# Antibody recognition of the SPOCD1 TFIIS central domain

The target is the TFIIS central domain of human SPOC domain-containing protein 1 (SPOCD1).

Target (residues unprefixed): VRGTVVRSMQEVLWTRLRELPDPVLSEEVVEGIAAGIEAALWDLTQGTNGRYKTKYRSLLFNLRDPRNLDLFLKVVHGDVTPYDLVRMSSMQLAPQELARWRDQEEKRGLNIIEQQQKEPC

Starting antibody Fv (heavy chain H: and light chain L:, each numbered sequentially): VH: QITLKESGPTLVKPTQTLTLTCSFSGFSLSTKGVFPGWIRQPPGKALEWLALIASDDSTLHTTSLKTRLTISKDTSKNQVVLTMTNMDPVDTATYYCARFTFDPGTFRFTVEIWGQGTTVTVSS VL: ELVLTQPPSVSAAPGQKVTISCSGSSSNTGRYTVSWYQQLPGTAPKLLIYDNNKRPSGIPDRFSGSKSGTSATLGITGLQTGDEADYYCGTAKNNLIPVVFGGGTELTVL

All structures and binding outcomes here are computed predictions, not measurements.

## The CDR-L3 and CDR-H3 contacts

Step 1 introduces L:p.Asn95Leu in CDR-L3, where the asparagine lies against target His77 and Gly78 and hydrogen-bonds to the backbones of Val76 and His77. In predicted binding, the variant outperforms the starting design and becomes the baseline. Leucine loses the Val76 bond, keeps the backbone pairing with His77 and reaches Ile33. Hydrophobic contact probably repays the lost bond.

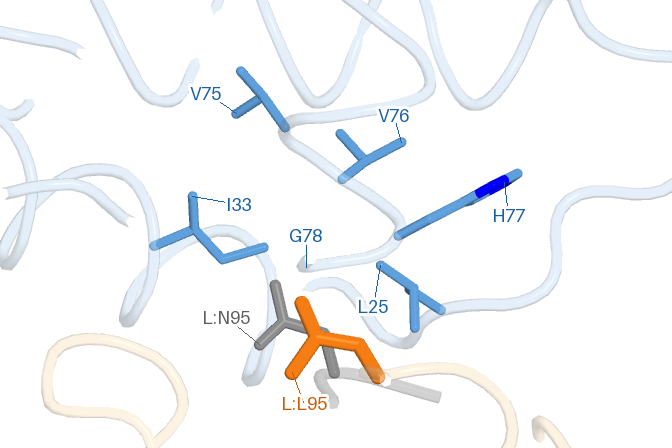
L:p.Asn95Leu near target Ile33, Val76, His77 and Gly78, with the old side chain gray, the new one orange and target residues blue. Throughout, dashed lines are the polar contacts of just the one model drawn; the text follows the consensus of the predictions, so the two can differ.

Step 2 combines H:p.Pro104Ala/H:p.Phe107Trp/L:p.Ala92Ser. In CDR-H3, the proline touches Val29 and Gly32, and the phenylalanine touches Gly78, Thr81 and Pro82; L:Ala92 has no stable contact. From what the model says, the combination likely enhances binding greatly, and all three mutations enter the baseline. H:Ala104 retains Gly32, while L:Ser92 stays unengaged. H:Trp107 nestles among Ile33, Ile37, Val75, Val80, Thr81 and Pro82 and hydrogen-bonds to the Ile33 backbone. Its broad ring and NH donor appear to suit this largely hydrophobic pocket, although this step cannot apportion credit.

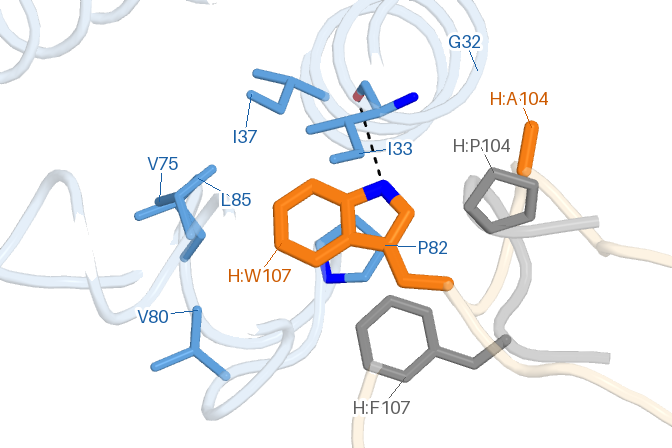
H:p.Pro104Ala/H:p.Phe107Trp with target Gly32, Ile33, Ile37, Val75, Val80 and Pro82.

Step 3 applies H:p.Gly105Ile/H:p.Trp107Phe/H:p.Thr110Ala. The glycine grazes Pro82, the tryptophan fills the pocket, and the threonine has no lasting contact. With these mutations, predicted binding goes down, so the baseline stands. H:Phe107 keeps only Thr81 and Pro82, and neither other new residue engages the target. An underfilled pocket is a plausible cause, though not isolated here.

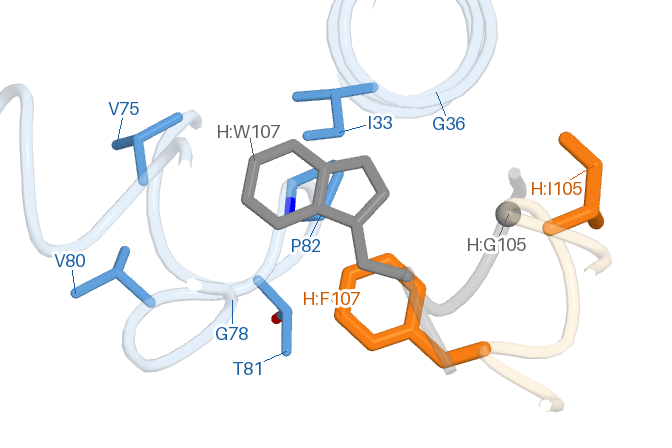
H:p.Gly105Ile/H:p.Trp107Phe with target Ile33, Val75, Thr81 and Pro82.

Step 4 changes the pocket residue alone, through H:p.Trp107Tyr. The variant shows sharply reduced binding in the model and is dropped. Tyrosine touches Ile33, Gly78 and Pro82 and bonds to the backbone of Val75 instead of Ile33. It misses Ile37 and Val80, suggesting that a substitute hydrogen bond cannot make up for the indole's hydrophobic fit.

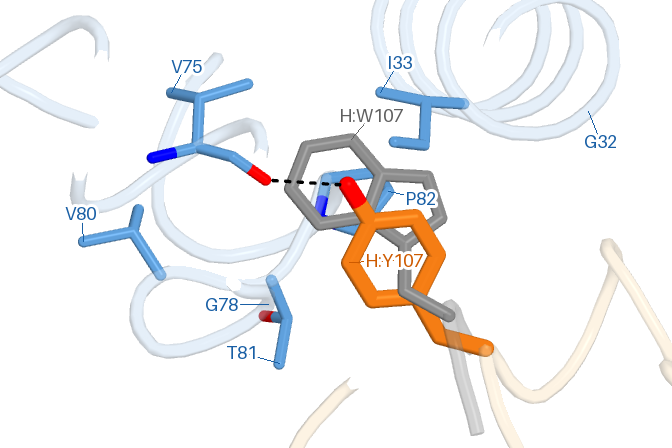
H:p.Trp107Tyr with target Ile33, Val75, Gly78 and Pro82.

Step 5 restores three starting residues with H:p.Ala104Pro/H:p.Trp107Phe/L:p.Leu95Asn. In the baseline, the alanine touches Gly32, the tryptophan occupies the pocket, and the leucine meets Leu25, Ile33, His77 and Gly78. This variant is predicted to bind far less tightly than the baseline, which is retained. Proline now meets Glu31, phenylalanine lies on Val29, Gly32 and Ile33, and asparagine regains its Val76 bond. Only L:Ser92 still differs from the start, so that serine alone seems unable to sustain the gains.

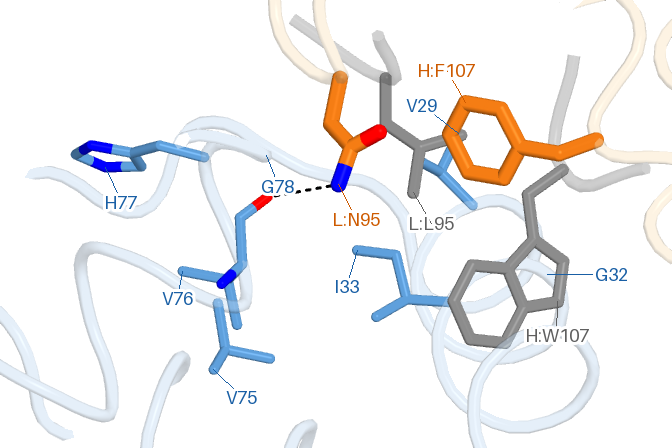
H:p.Trp107Phe/L:p.Leu95Asn near target Val29, Ile33, Val76 and His77, with the old binder laid onto the new pose.

Step 6 makes H:p.Phe109Ile, replacing a CDR-H3 ring that only brushes Val29. Swap in isoleucine and the antibody ends up a much weaker predicted binder, so phenylalanine stays. Isoleucine finds no stable contact and the pose shifts: H:Phe102 leaves Val29, and H:Asp56 approaches the similarly charged Glu28. The ring may brace the loop, a role its slight target contact would conceal.

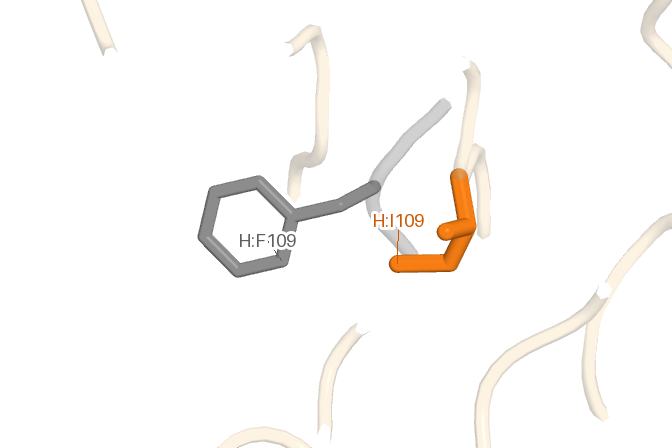
H:p.Phe109Ile, with the old binder laid onto the new pose and no target residue close enough to draw.

Step 7 tests H:p.Trp107Phe alone, replacing the indole that spans the pocket and bonds to Ile33. The variant's computed binding underperforms the baseline, and it is set aside. Phenylalanine reaches Ile33, Ile37, Gly78, Thr81 and Pro82 but lacks the hydrogen bond and the Val75 and Val80 contacts. Tryptophan therefore probably accounts for at least part of the gain in step 2.

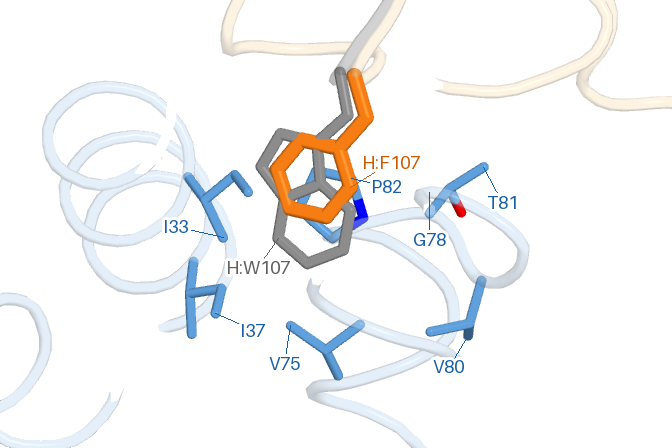
H:p.Trp107Phe with target Ile33, Ile37, Val75, Val80 and Pro82.

## Around target His77 and Ser26

Step 8 introduces L:p.Leu96Thr, where leucine rests against Val24 and His77. According to the model, this likely has no appreciable effect on binding, and the baseline keeps leucine. Threonine only skims both residues, while L:Leu95 picks up Val76. The lost packing seems either minor or compensated.

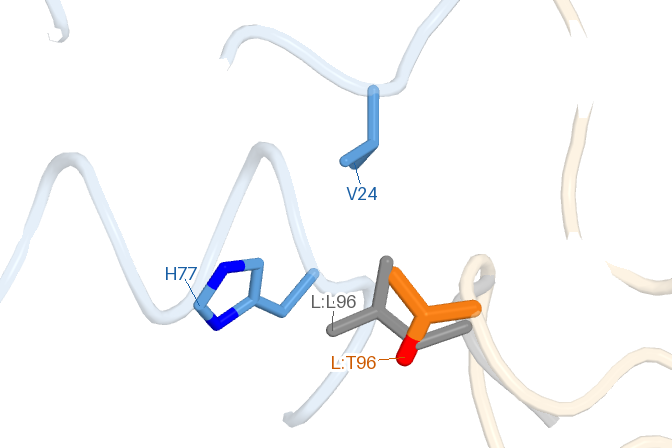
L:p.Leu96Thr with target Val24 and His77.

Step 9 makes L:p.Asn94Tyr. The asparagine touches Gly78 and hydrogen-bonds to Asp79. If this mutation is applied, binding is expected to go down, so it is not kept. Tyrosine contacts Ile33, Val76 and Gly78 and bonds to the Val75 backbone, but the Asp79 bond disappears, as does a salt bridge from L:Arg31 to Asp84. These polar losses may outweigh the added packing, although step 8 loses the same bridge without evident cost.

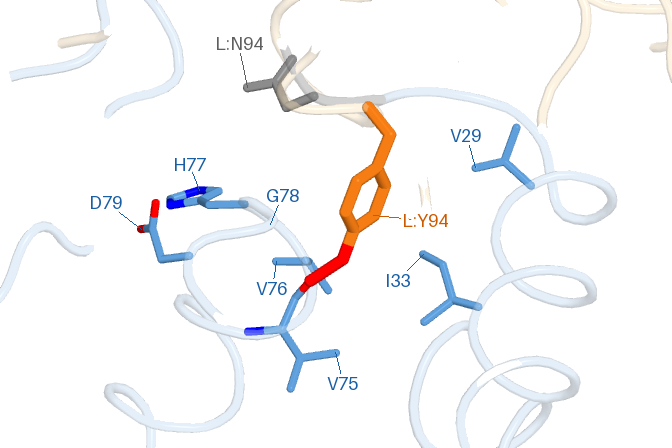
L:p.Asn94Tyr with target Ile33, Val75, Val76, Gly78 and Asp79.

Step 10 combines H:p.Asp56Tyr/H:p.Thr106Trp/L:p.Leu96Ser. The CDR-H2 aspartate sits against Ser26, the threonine grazes Pro82, and the leucine meets Val24 and His77. The variant shows greatly reduced predicted binding and is discarded. Tyrosine touches Ser26 and Glu27, the new tryptophan reaches Tyr83, and serine makes no stable contact. The pose shifts, perhaps to accommodate the larger rings, but no single mutation can be blamed.

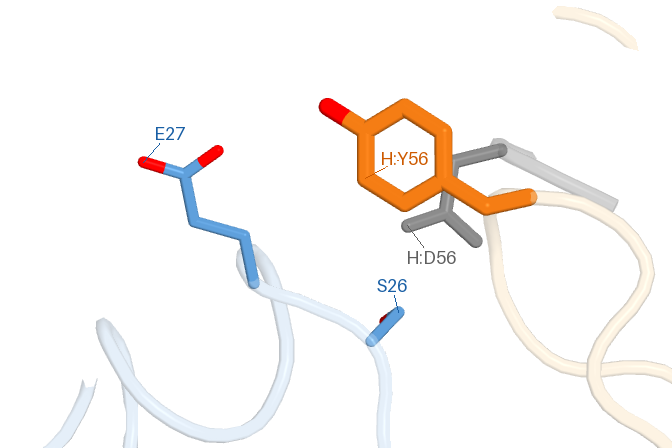
H:p.Asp56Tyr with target Ser26 and Glu27.

## The CDR-H3 tip and neighbouring loops

Step 11 introduces H:p.Gly105Arg at a glycine that just reaches Pro82. This variant is predicted to bind slightly more tightly and becomes the baseline. Arginine likewise only grazes Pro82, and nothing changes elsewhere, so the contacts do not explain the gain.

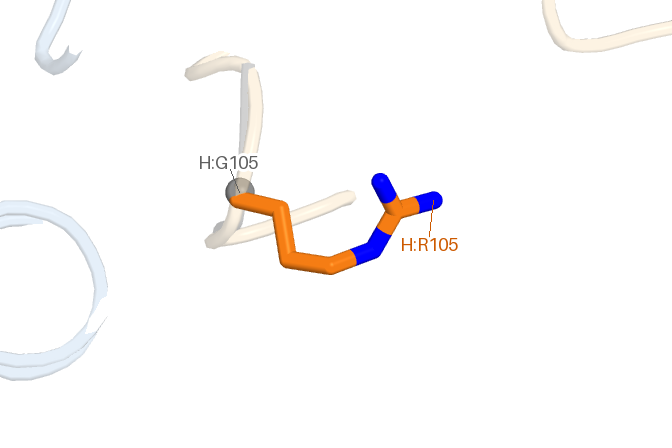
H:p.Gly105Arg, with no target residue close enough to draw.

Step 12 makes H:p.Ser58Ala in CDR-H2, where serine lies against target Ser26. Swap in alanine and the modelled antibody binds much like the baseline, which keeps serine. Alanine preserves the Ser26 contact, suggesting that the binder's hydroxyl adds little.

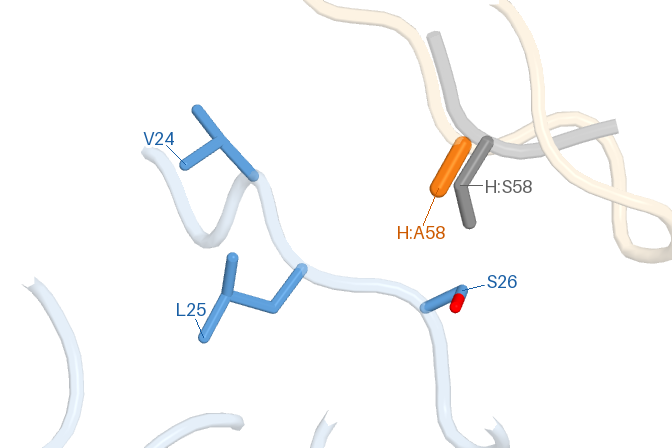
H:p.Ser58Ala with target Val24, Leu25 and Ser26.

Step 13 applies H:p.Thr106Lys to the threonine that lightly touches Pro82. In predicted binding, the variant underperforms the baseline by a wide margin and is dropped. Lysine finds no stable partner, and H:Arg105 comes near target Arg2. The H:Ser55 hydrogen bond to Glu28 and the H:Lys66 salt bridge to Asp22 are lost. Charge repulsion or an altered loop shape could be responsible.

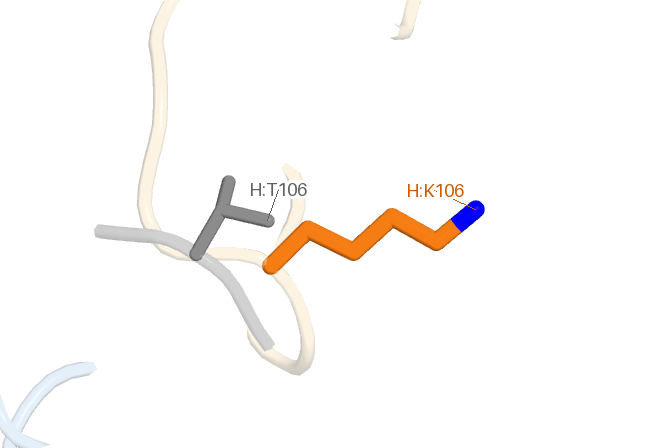
H:p.Thr106Lys, with the old binder laid onto the new pose and no target residue close enough to draw.

Step 14 repeats H:p.Trp107Phe in the pocket between Ile33 and Pro82, now with H:Arg105 present. The model indicates that it likely diminishes binding, so tryptophan remains. Phenylalanine makes the same contacts as in step 7, and the missing Ile33 bond and valine contacts are again the probable cause.

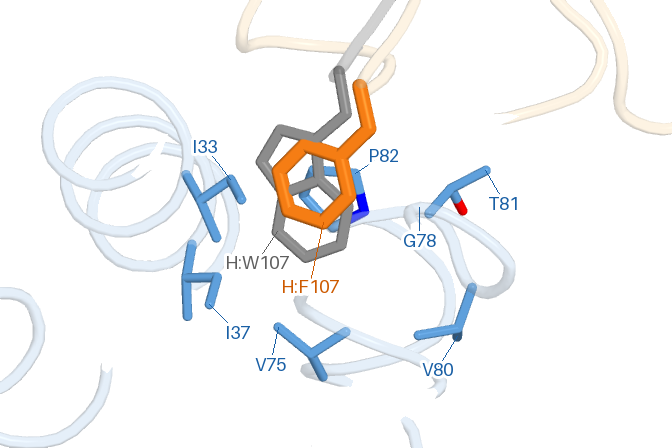
H:p.Trp107Phe with target Ile33, Ile37, Val75, Val80 and Pro82.

Step 15 combines H:p.Trp107Tyr/H:p.Arg108Asn/L:p.Asn94Ser. It replaces the pocket tryptophan, an arginine that brushes Gly78 and Thr81, and the asparagine that touches Gly78 and bonds to Asp79. If these are applied, predicted binding falls steeply, and the baseline is unchanged. The model cannot place the antibody reliably, so no new contacts can be described. Step 4 suggests that the tyrosine contributes, while the other mutations are untested alone.

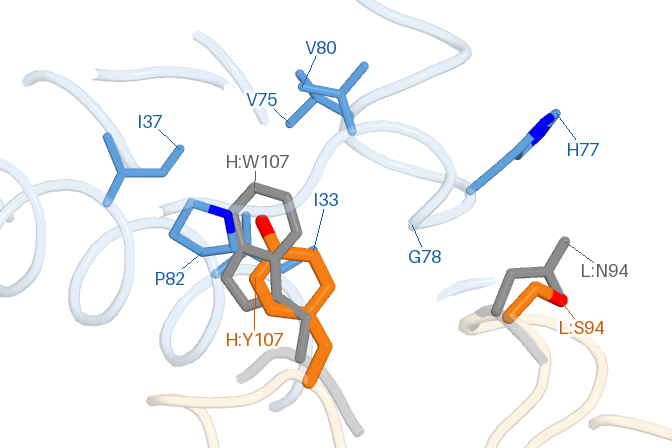
H:p.Trp107Tyr/L:p.Asn94Ser with target Ile33, Ile37, Val75, Gly78 and Pro82.

## The interface as a whole

The best design is that of step 11, carrying H:p.Pro104Ala/H:p.Gly105Arg/H:p.Phe107Trp/L:p.Ala92Ser/L:p.Asn95Leu. It is predicted to bind far better than the start, with a confidently modelled interface.

Its sequence: VH: QITLKESGPTLVKPTQTLTLTCSFSGFSLSTKGVFPGWIRQPPGKALEWLALIASDDSTLHTTSLKTRLTISKDTSKNQVVLTMTNMDPVDTATYYCARFTFDARTWRFTVEIWGQGTTVTVSS VL: ELVLTQPPSVSAAPGQKVTISCSGSSSNTGRYTVSWYQQLPGTAPKLLIYDNNKRPSGIPDRFSGSKSGTSATLGITGLQTGDEADYYCGTSKNLLIPVVFGGGTELTVL

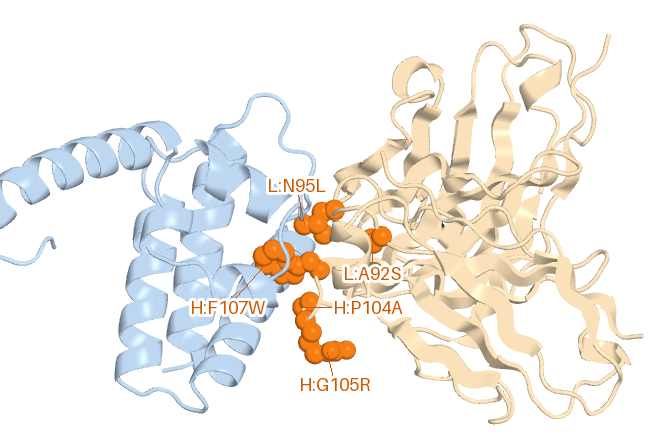
The final complex, with the target pale blue, the binder pale orange and side chains that differ from the start as orange spheres.

Above all, the predictions favor H:Trp107, which fills the pocket lined by Ile33, Ile37, Val75, Val80 and Pro82 while bonding to the Ile33 backbone. Nearby, they favor hydrophobic L:Leu95 against Ile33 and His77, and compact, polar L:Asn94 facing Asp79. The best design also holds Glu28 through H:Gly33 and H:Ser55, covers Val29 with H:Phe35 and H:Phe102, and pairs H:Lys66 with Asp22 and L:Arg31 with Asp84, although no step mutates these binder residues.

H:Arg105 brings a slight predicted benefit, while H:Ser58 tolerates alanine and L:Leu96 tolerates threonine. The predictions argue against smaller aromatics for H:Trp107, tyrosine for L:Asn94, isoleucine for H:Phe109 and lysine for H:Thr106. The last two suggest that a CDR-H3 residue can matter greatly even when it scarcely meets the target.